Mutating a nanobody against a META domain-containing protein

The starting design was a 125-residue nanobody, modelled with its CDRs and part of its framework against a META domain-containing protein from Acetobacteraceae.

Target sequence: MRRWLLAGLVLSATGCATQASYQRHVDGFIGQDATRLYLGWGAPMRMAPLPGGGLAVSFLSNVLASPGFGWRGCETTFILDQDGIVRLASFHGNNCLL

Starting nanobody sequence: QVQLVESGGGSVQAGGSLRLSCAASGTTSNIKWMGWFRQAPGKEREGVAALKVSDGKTYYADSVKGRFTVSLDNAKNTVYLQMNSLKPEDTALYYCAAVVRYRDSGGRPRPYFYWGQGTQVTVSA

Backbone model:
């Protein structure tokens, strides 16, 4: 009982720690100018206008395209305000790693 | 539509200088960001230097800080990259890039990202 609870906590903590670490990394851009994103992350894979003059910019990273192993990658999206300042960061994918 | 044309690439020995130019043409009044990327053989493309058009603030990769200077001539819609104290590791294909916002038929300012074709910089030891 206690060993399974500890194992379950370790697995959950390991999974949460990996996602939390990536979230903490991308949250480090909050308050920074969008120029930092373009410089460090490259060309956005997509950009979309937002109400109020803001912008959603998404970057693709950690892409592994091997025959027989399927697609792996990470899409990170930053929400910019009308002045080009990062206000929010989110991500999804199966290869979101530092 | 915006077209970006780089020039000023070439060969130079280590410690030398080069100045790259990127002229933007077409509908250029809404360029929001201009910058430089580079790609060395066998490496991923990386950001080098950029500026925000609205306030002229400049940003640099750590590897080029103090050696490279990015600047903009608004009258010519031309961004420059002054590269001093060049090292062999600066050898790469250098690309200009820009972020532009155009209004669509509904009046919404849509964003676009444009690339130049690239200009080669080769630094010999």

Residues are numbered sequentially along each chain, without an antibody numbering scheme. All structures and effects were computed rather than measured, each outcome coming from a comparison of how a structure prediction model scored the interfaces.

The nanobody sat across a short target helix carrying T35, R36, Y38 and L39. Its W33, in CDR1, lay against T35 and Y38, while K52 and Y59 of CDR2 met the target's D33 just before the helix. In CDR3, V99 and F113 touched the target's Y38, and R101, R110 and P111 reached strands bearing M47, P49 and L55. Framework residues F37 and W115 met the target's G42 and A43, and the nanobody's G47 made a backbone hydrogen bond with L39.

Step 1. K52R ranked far lower than the starting design and was discarded. The CDR2 lysine had formed a salt bridge with the target's D33 and a hydrogen bond to the backbone of its D83. With arginine, the model could not place the nanobody reliably. The positive charge was preserved, so the larger, flat guanidinium group may have been a poor fit between these two partners.

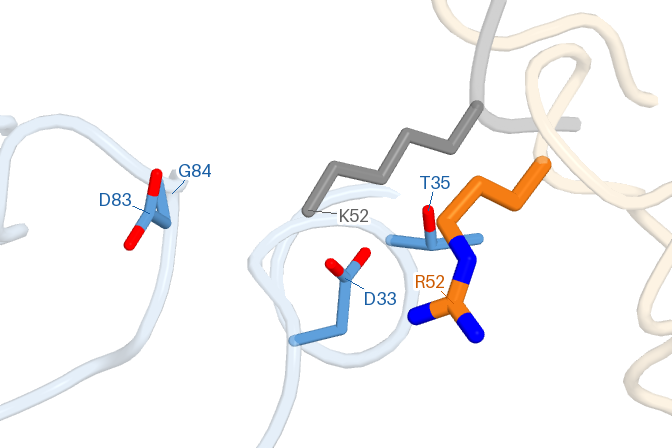
K52R beside target residues D33, T35 and D83, with the old side chain in gray, the new one in orange and the target in blue. In every panel, a dashed line is a polar contact in that particular model; the text counts only contacts that most of the models share.

Step 2. W33F was predicted to be strongly advantageous and became the best design so far. Phenylalanine gave up the tryptophan's hydrogen bond to the target's T35 but stayed against T35 and Y38, and framework F37 gained contact with the target's L39. The smaller ring may have let the nanobody settle more comfortably on the helix. The hydrogen bond was evidently dispensable.

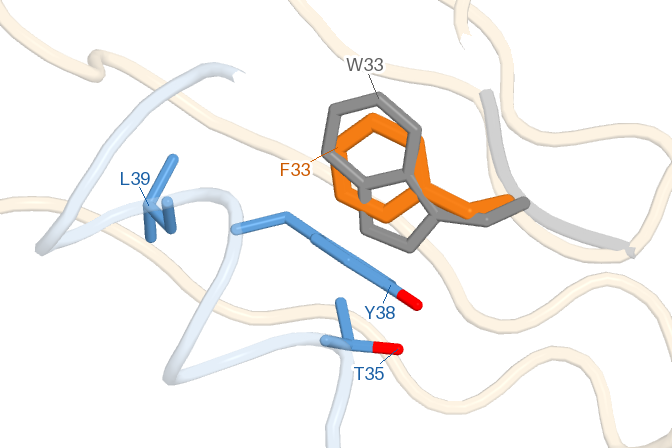
W33F with target residues T35, Y38 and L39.

Step 3. F33E was inferior by the score, so phenylalanine stayed. The glutamate still touched the target's T35 but no longer reached Y38, and the nanobody's F37 also lost contact with that tyrosine. The new carboxylate lay close to the target's D33, suggesting that charge repulsion added to the loss of nonpolar surface.

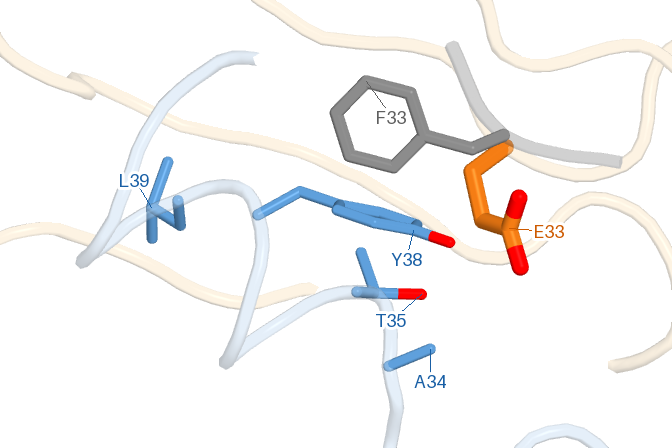
F33E with target residues A34, T35, Y38 and L39.

Step 4. F33L ranked far below the best design so far and was dropped. No dependable binding mode was predicted. Leucine is hydrophobic, but its short, branched side chain may have been unable to follow the surface of the target's T35 and Y38 as phenylalanine had.

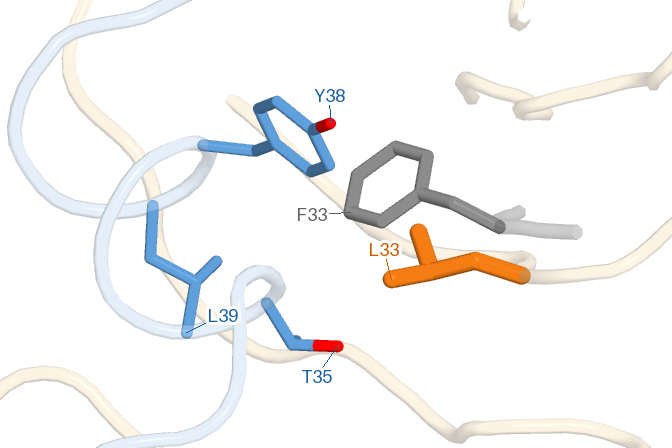
F33L with target residues T35, Y38 and L39.

Step 5. F113L was predicted to be severely damaging and was not kept. This CDR3 phenylalanine had spanned the target's Y38, A43 and P44, where the helix gives way to a loop. With leucine, the nanobody's placement became uncertain. A flat ring stacks well against tyrosine and proline, which probably made it hard to replace.

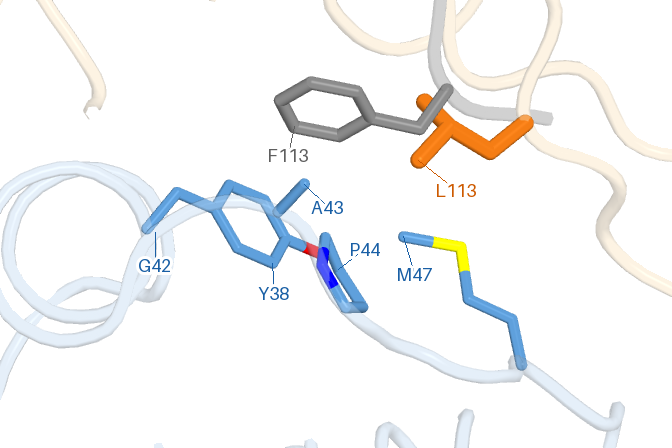
F113L with target residues Y38, A43 and P44.

Step 6. Y59W/R101F ranked much lower and was set aside. In CDR2, tryptophan touched the same target residues as the tyrosine had: D33, T35 and R36. In CDR3, R101 had hydrogen-bonded to the backbone of the target's G53 and lain against L55, whereas phenylalanine, whose ring cannot donate such a bond, found no lasting partner. The nanobody also shifted on the target. Losing the arginine's contacts was a plausible cause, although the two mutations were not tested separately.

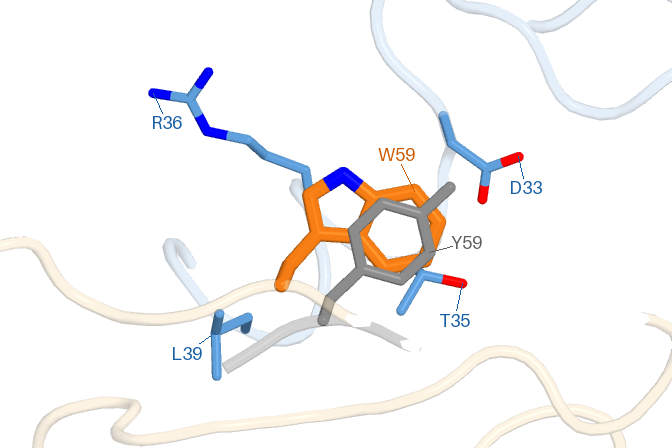
Y59W with target residues D33, T35, R36 and L39.

Step 7. Y59T/V99I was inferior by the score and was rejected. Threonine gave up the tyrosine's contact with the target's D33, but hydrogen-bonded to T35 and touched R36 and L39. Isoleucine, in CDR3, kept the valine's contact with the target's Y38 and added M47. The nanobody's A50 and K57 gained contacts with T35 and D33 respectively, while its F37 lost L39. With gains as well as losses, the contacts did not readily explain the decline.

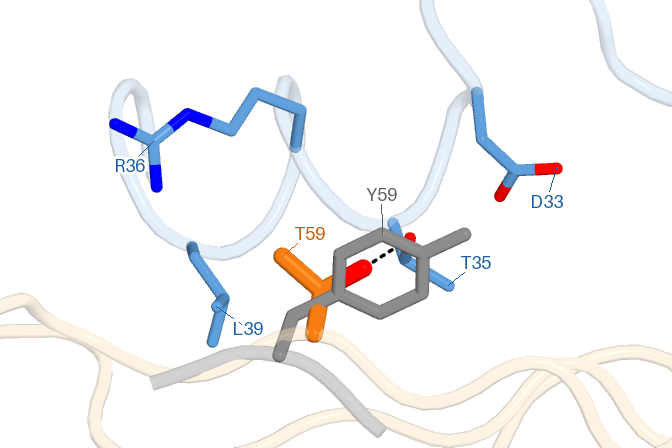
Y59T with target residues D33, T35, R36 and L39.

Step 8. A50Y/F113T was predicted to be highly damaging and went no further. The model found no convincing complex. A50, in CDR2, had only grazed the target's T35 and L39, and tyrosine may have been too large there. Threonine at 113 removed the ring over the target's Y38, A43 and P44. Given step 5, that loss might have sufficed, so little could be concluded about position 50.

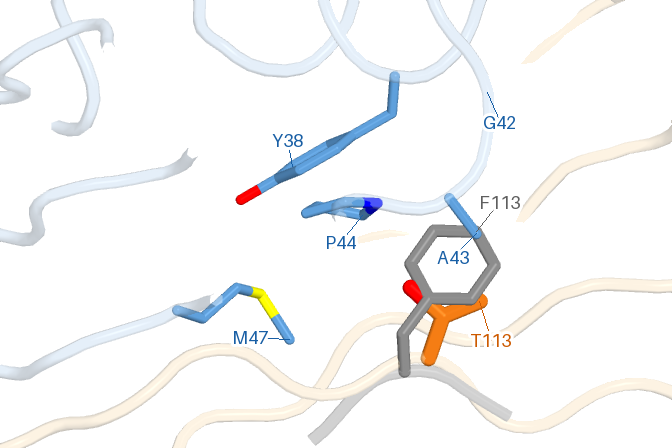
F113T laid onto the earlier design's pose, with target residues Y38, A43 and P44.

Step 9. F33W/P111L ranked far lower and was also discarded, with no reliable placement on the target. It restored the tryptophan that had fared much worse in step 2 and replaced the CDR3 proline lying against the target's M47 and L55. The reversion probably contributed, leaving the effect of leucine itself unknown.

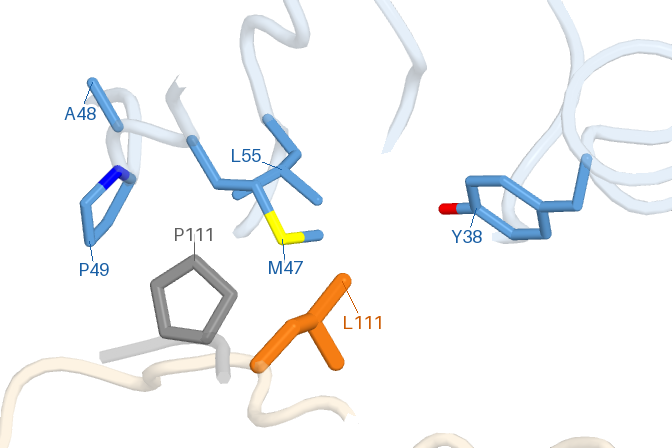
P111L with target residues M47, P49 and L55.

Step 10. K52L was greatly inferior by the score, and lysine was retained. The predicted complex was too uncertain to interpret. Leucine could supply neither the salt bridge to the target's D33 nor the hydrogen bond to D83. Together with step 1, this suggested that the site needed both the charge and the slender shape of lysine.

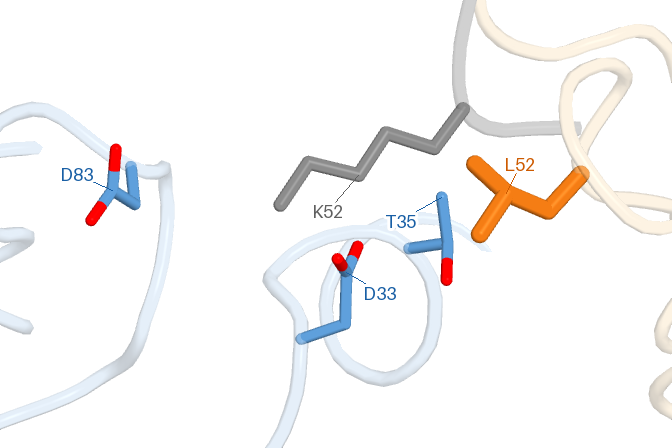
K52L with target residues D33, T35 and D83.

Step 11. R110K/P111A ranked higher, and both mutations joined W33F in the best design so far. Lysine, like the arginine in the preceding design, only brushed the target's P49, and alanine kept the proline's contacts with M47 and L55. The differences lay nearby: the nanobody's V99 gained the target's M47 and its P109 gained P49, although F37 lost Y38. A small adjustment of CDR3 against the strands may have been responsible, but neither mutation could be credited alone.

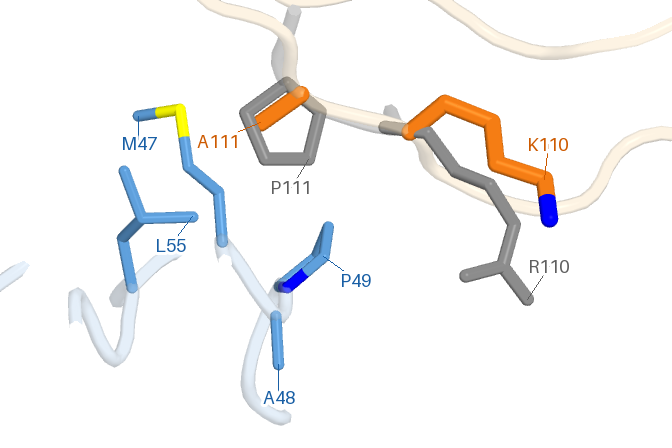
R110K/P111A with target residues M47, P49 and L55.

Step 12. A111Y was predicted to be tolerated, ranking about level, so alanine stayed. Tyrosine added the target's P49 to the contacts with M47 and L55, but the nanobody's R101 lost its hydrogen bonds to the backbone of G53 and G54. The position had room for a large ring, though the extra packing may have been offset by the lost bonds.

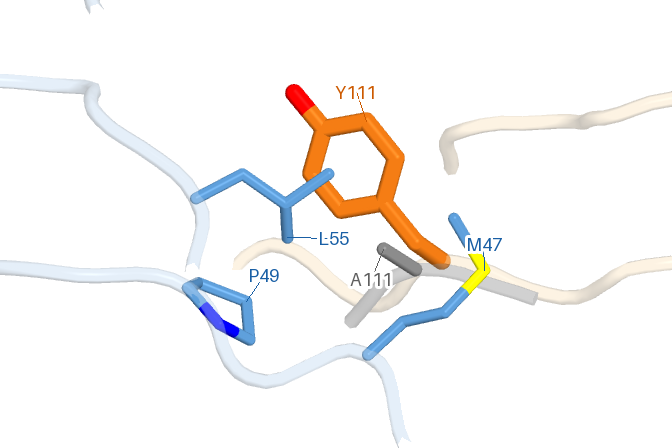
A111Y with target residues M47, P49 and L55.

Step 13. A50Q/F113Y ranked far lower and was not adopted. No trustworthy arrangement of the two proteins emerged. F113 had by then been touching the target's G42 as well as Y38, A43 and P44, and an added hydroxyl may have been hard to accommodate there. Alternatively, glutamine may have been too polar for the space beside the target's T35 and L39. The pair could not distinguish these explanations.

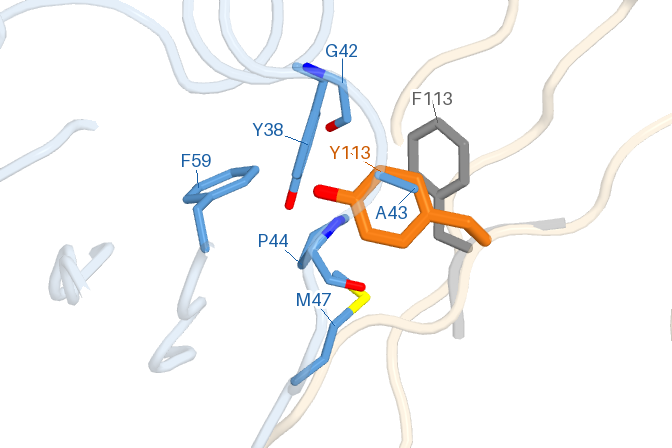
F113Y laid onto the earlier design's pose, with target residues Y38, G42, A43 and P44.

Step 14. A50L/K52N was predicted to be damaging and was rejected. Leucine made fuller contact than alanine, meeting the target's T35, Y38 and L39. Asparagine hydrogen-bonded to the target's D33, but the salt bridge and the bond to D83 were gone, and the nanobody's D55 came close to the like-charged D33. The nanobody's F37, A111 and F113 also lost the target's L39, M47 and G42 respectively. The decline fitted the earlier need for lysine, although leucine may have shared in it.

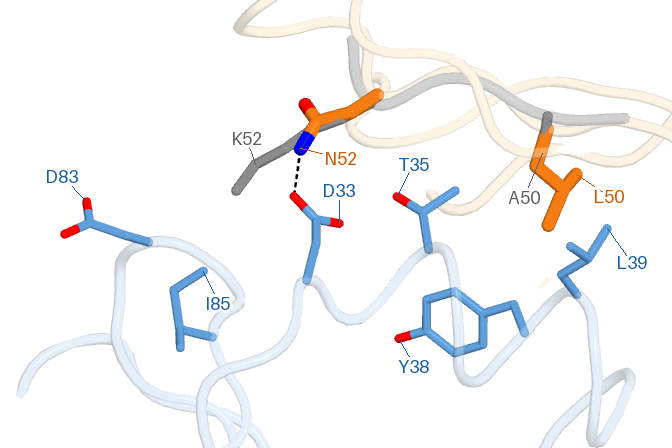
A50L/K52N with target residues D33, T35, Y38, L39 and D83.

Step 15. F113V was far inferior by the score and was dropped. The nanobody no longer had a well-defined position. Valine was presumably too small to cover the target surface running from Y38 to P44.

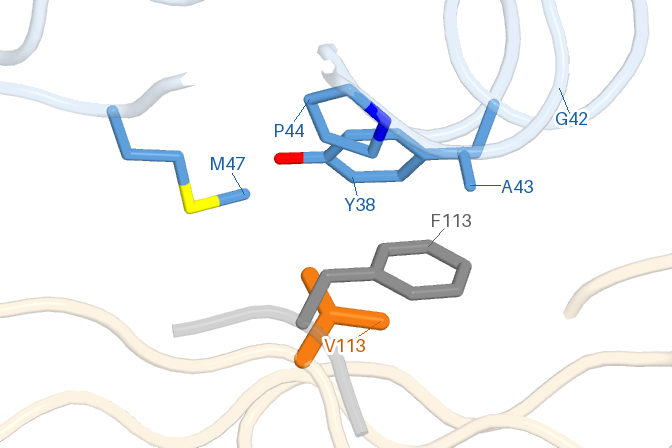
F113V with target residues Y38, G42, A43 and P44.

Step 16. F113L, now in the design carrying R110K/P111A, ranked much lower and was discarded. As in step 5, the model could not settle on a complex. The neighbouring CDR3 mutations had apparently not relieved the need for a ring against the target's Y38 and P44.

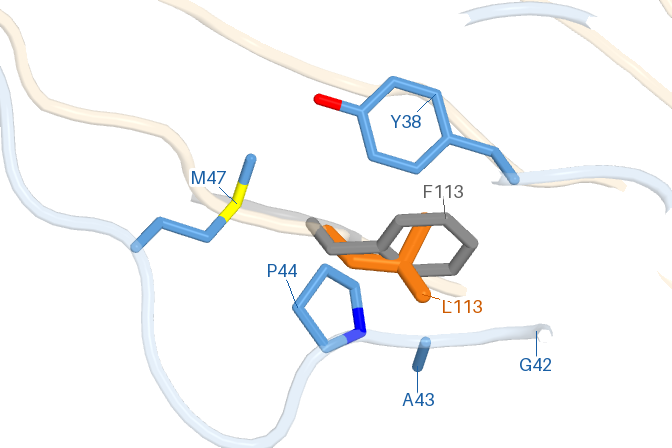
F113L laid onto the earlier design's pose, with target residues Y38, G42, A43 and P44.

Step 17. V99G was predicted to be very damaging, so valine remained. It had touched the target's Y38 and M47, whereas glycine made no consistent contact. The nanobody's F37 regained Y38, but R101 lost its bond to the target's G54 and F113 lost G42. Removing the side chain probably left a gap and loosened the base of CDR3.

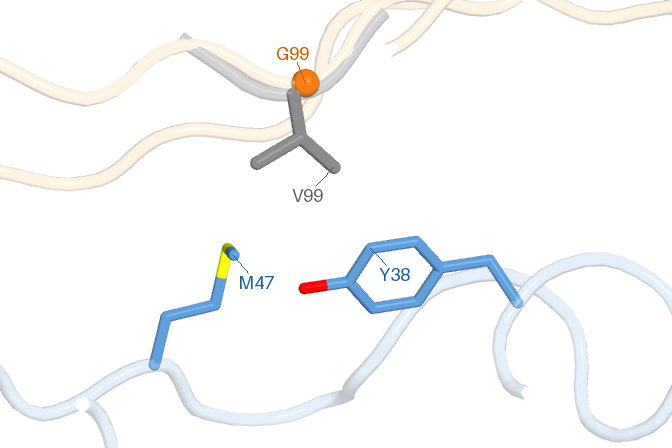
V99G with target residues Y38 and M47.

Step 18. F33M was comparable by the score and did not displace phenylalanine. Methionine kept the contacts with the target's T35 and Y38, so an aromatic ring was not essential here. Its flexible, unbranched chain may have followed a surface that leucine could not, although leucine had been tried in an earlier design.

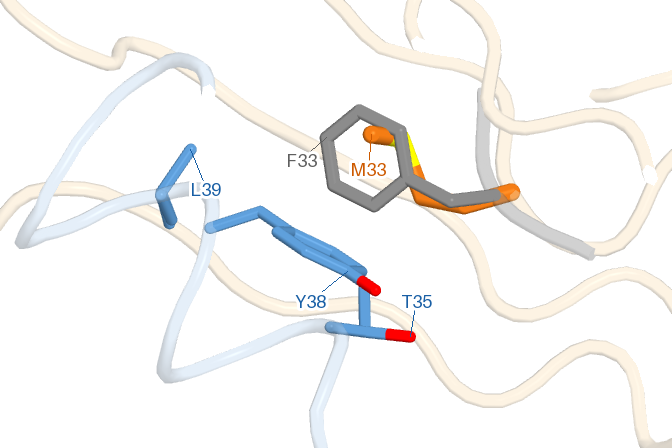
F33M with target residues T35, Y38 and L39.

The best design overall was that of step 11, W33F/R110K/P111A. It ranked far higher than the start, and its interface was predicted with confidence.

Final nanobody sequence: QVQLVESGGGSVQAGGSLRLSCAASGTTSNIKFMGWFRQAPGKEREGVAALKVSDGKTYYADSVKGRFTVSLDNAKNTVYLQMNSLKPEDTALYYCAAVVRYRDSGGRPKAYFYWGQGTQVTVSA

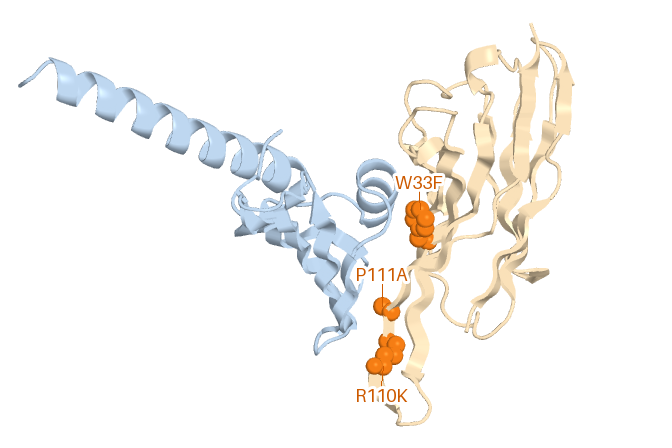
The final complex, with the target in pale blue, the nanobody in pale orange and the side chains that differ from the start as orange spheres.

Against this target, the predictions favor close nonpolar packing around Y38, with polar contacts on either side. Binder position 33 did best with phenylalanine or methionine against the target's T35 and Y38, while tryptophan, leucine and glutamate were disfavored. Position 113 called for phenylalanine over the target's Y38 to P44, and position 99 favored valine against Y38 and M47. At position 52, lysine was preferred for reaching the target's D33 and D83. Binder Y59 and R101 appear worth keeping, and A50 small, though these were changed only in paired mutations. Position 111, over the target's M47 and L55, was more permissive, accepting alanine or tyrosine. The predictions argue against shrinking the side chains at binder positions 99 and 113, replacing K52 even with arginine, or bringing negative charge near the target's D33.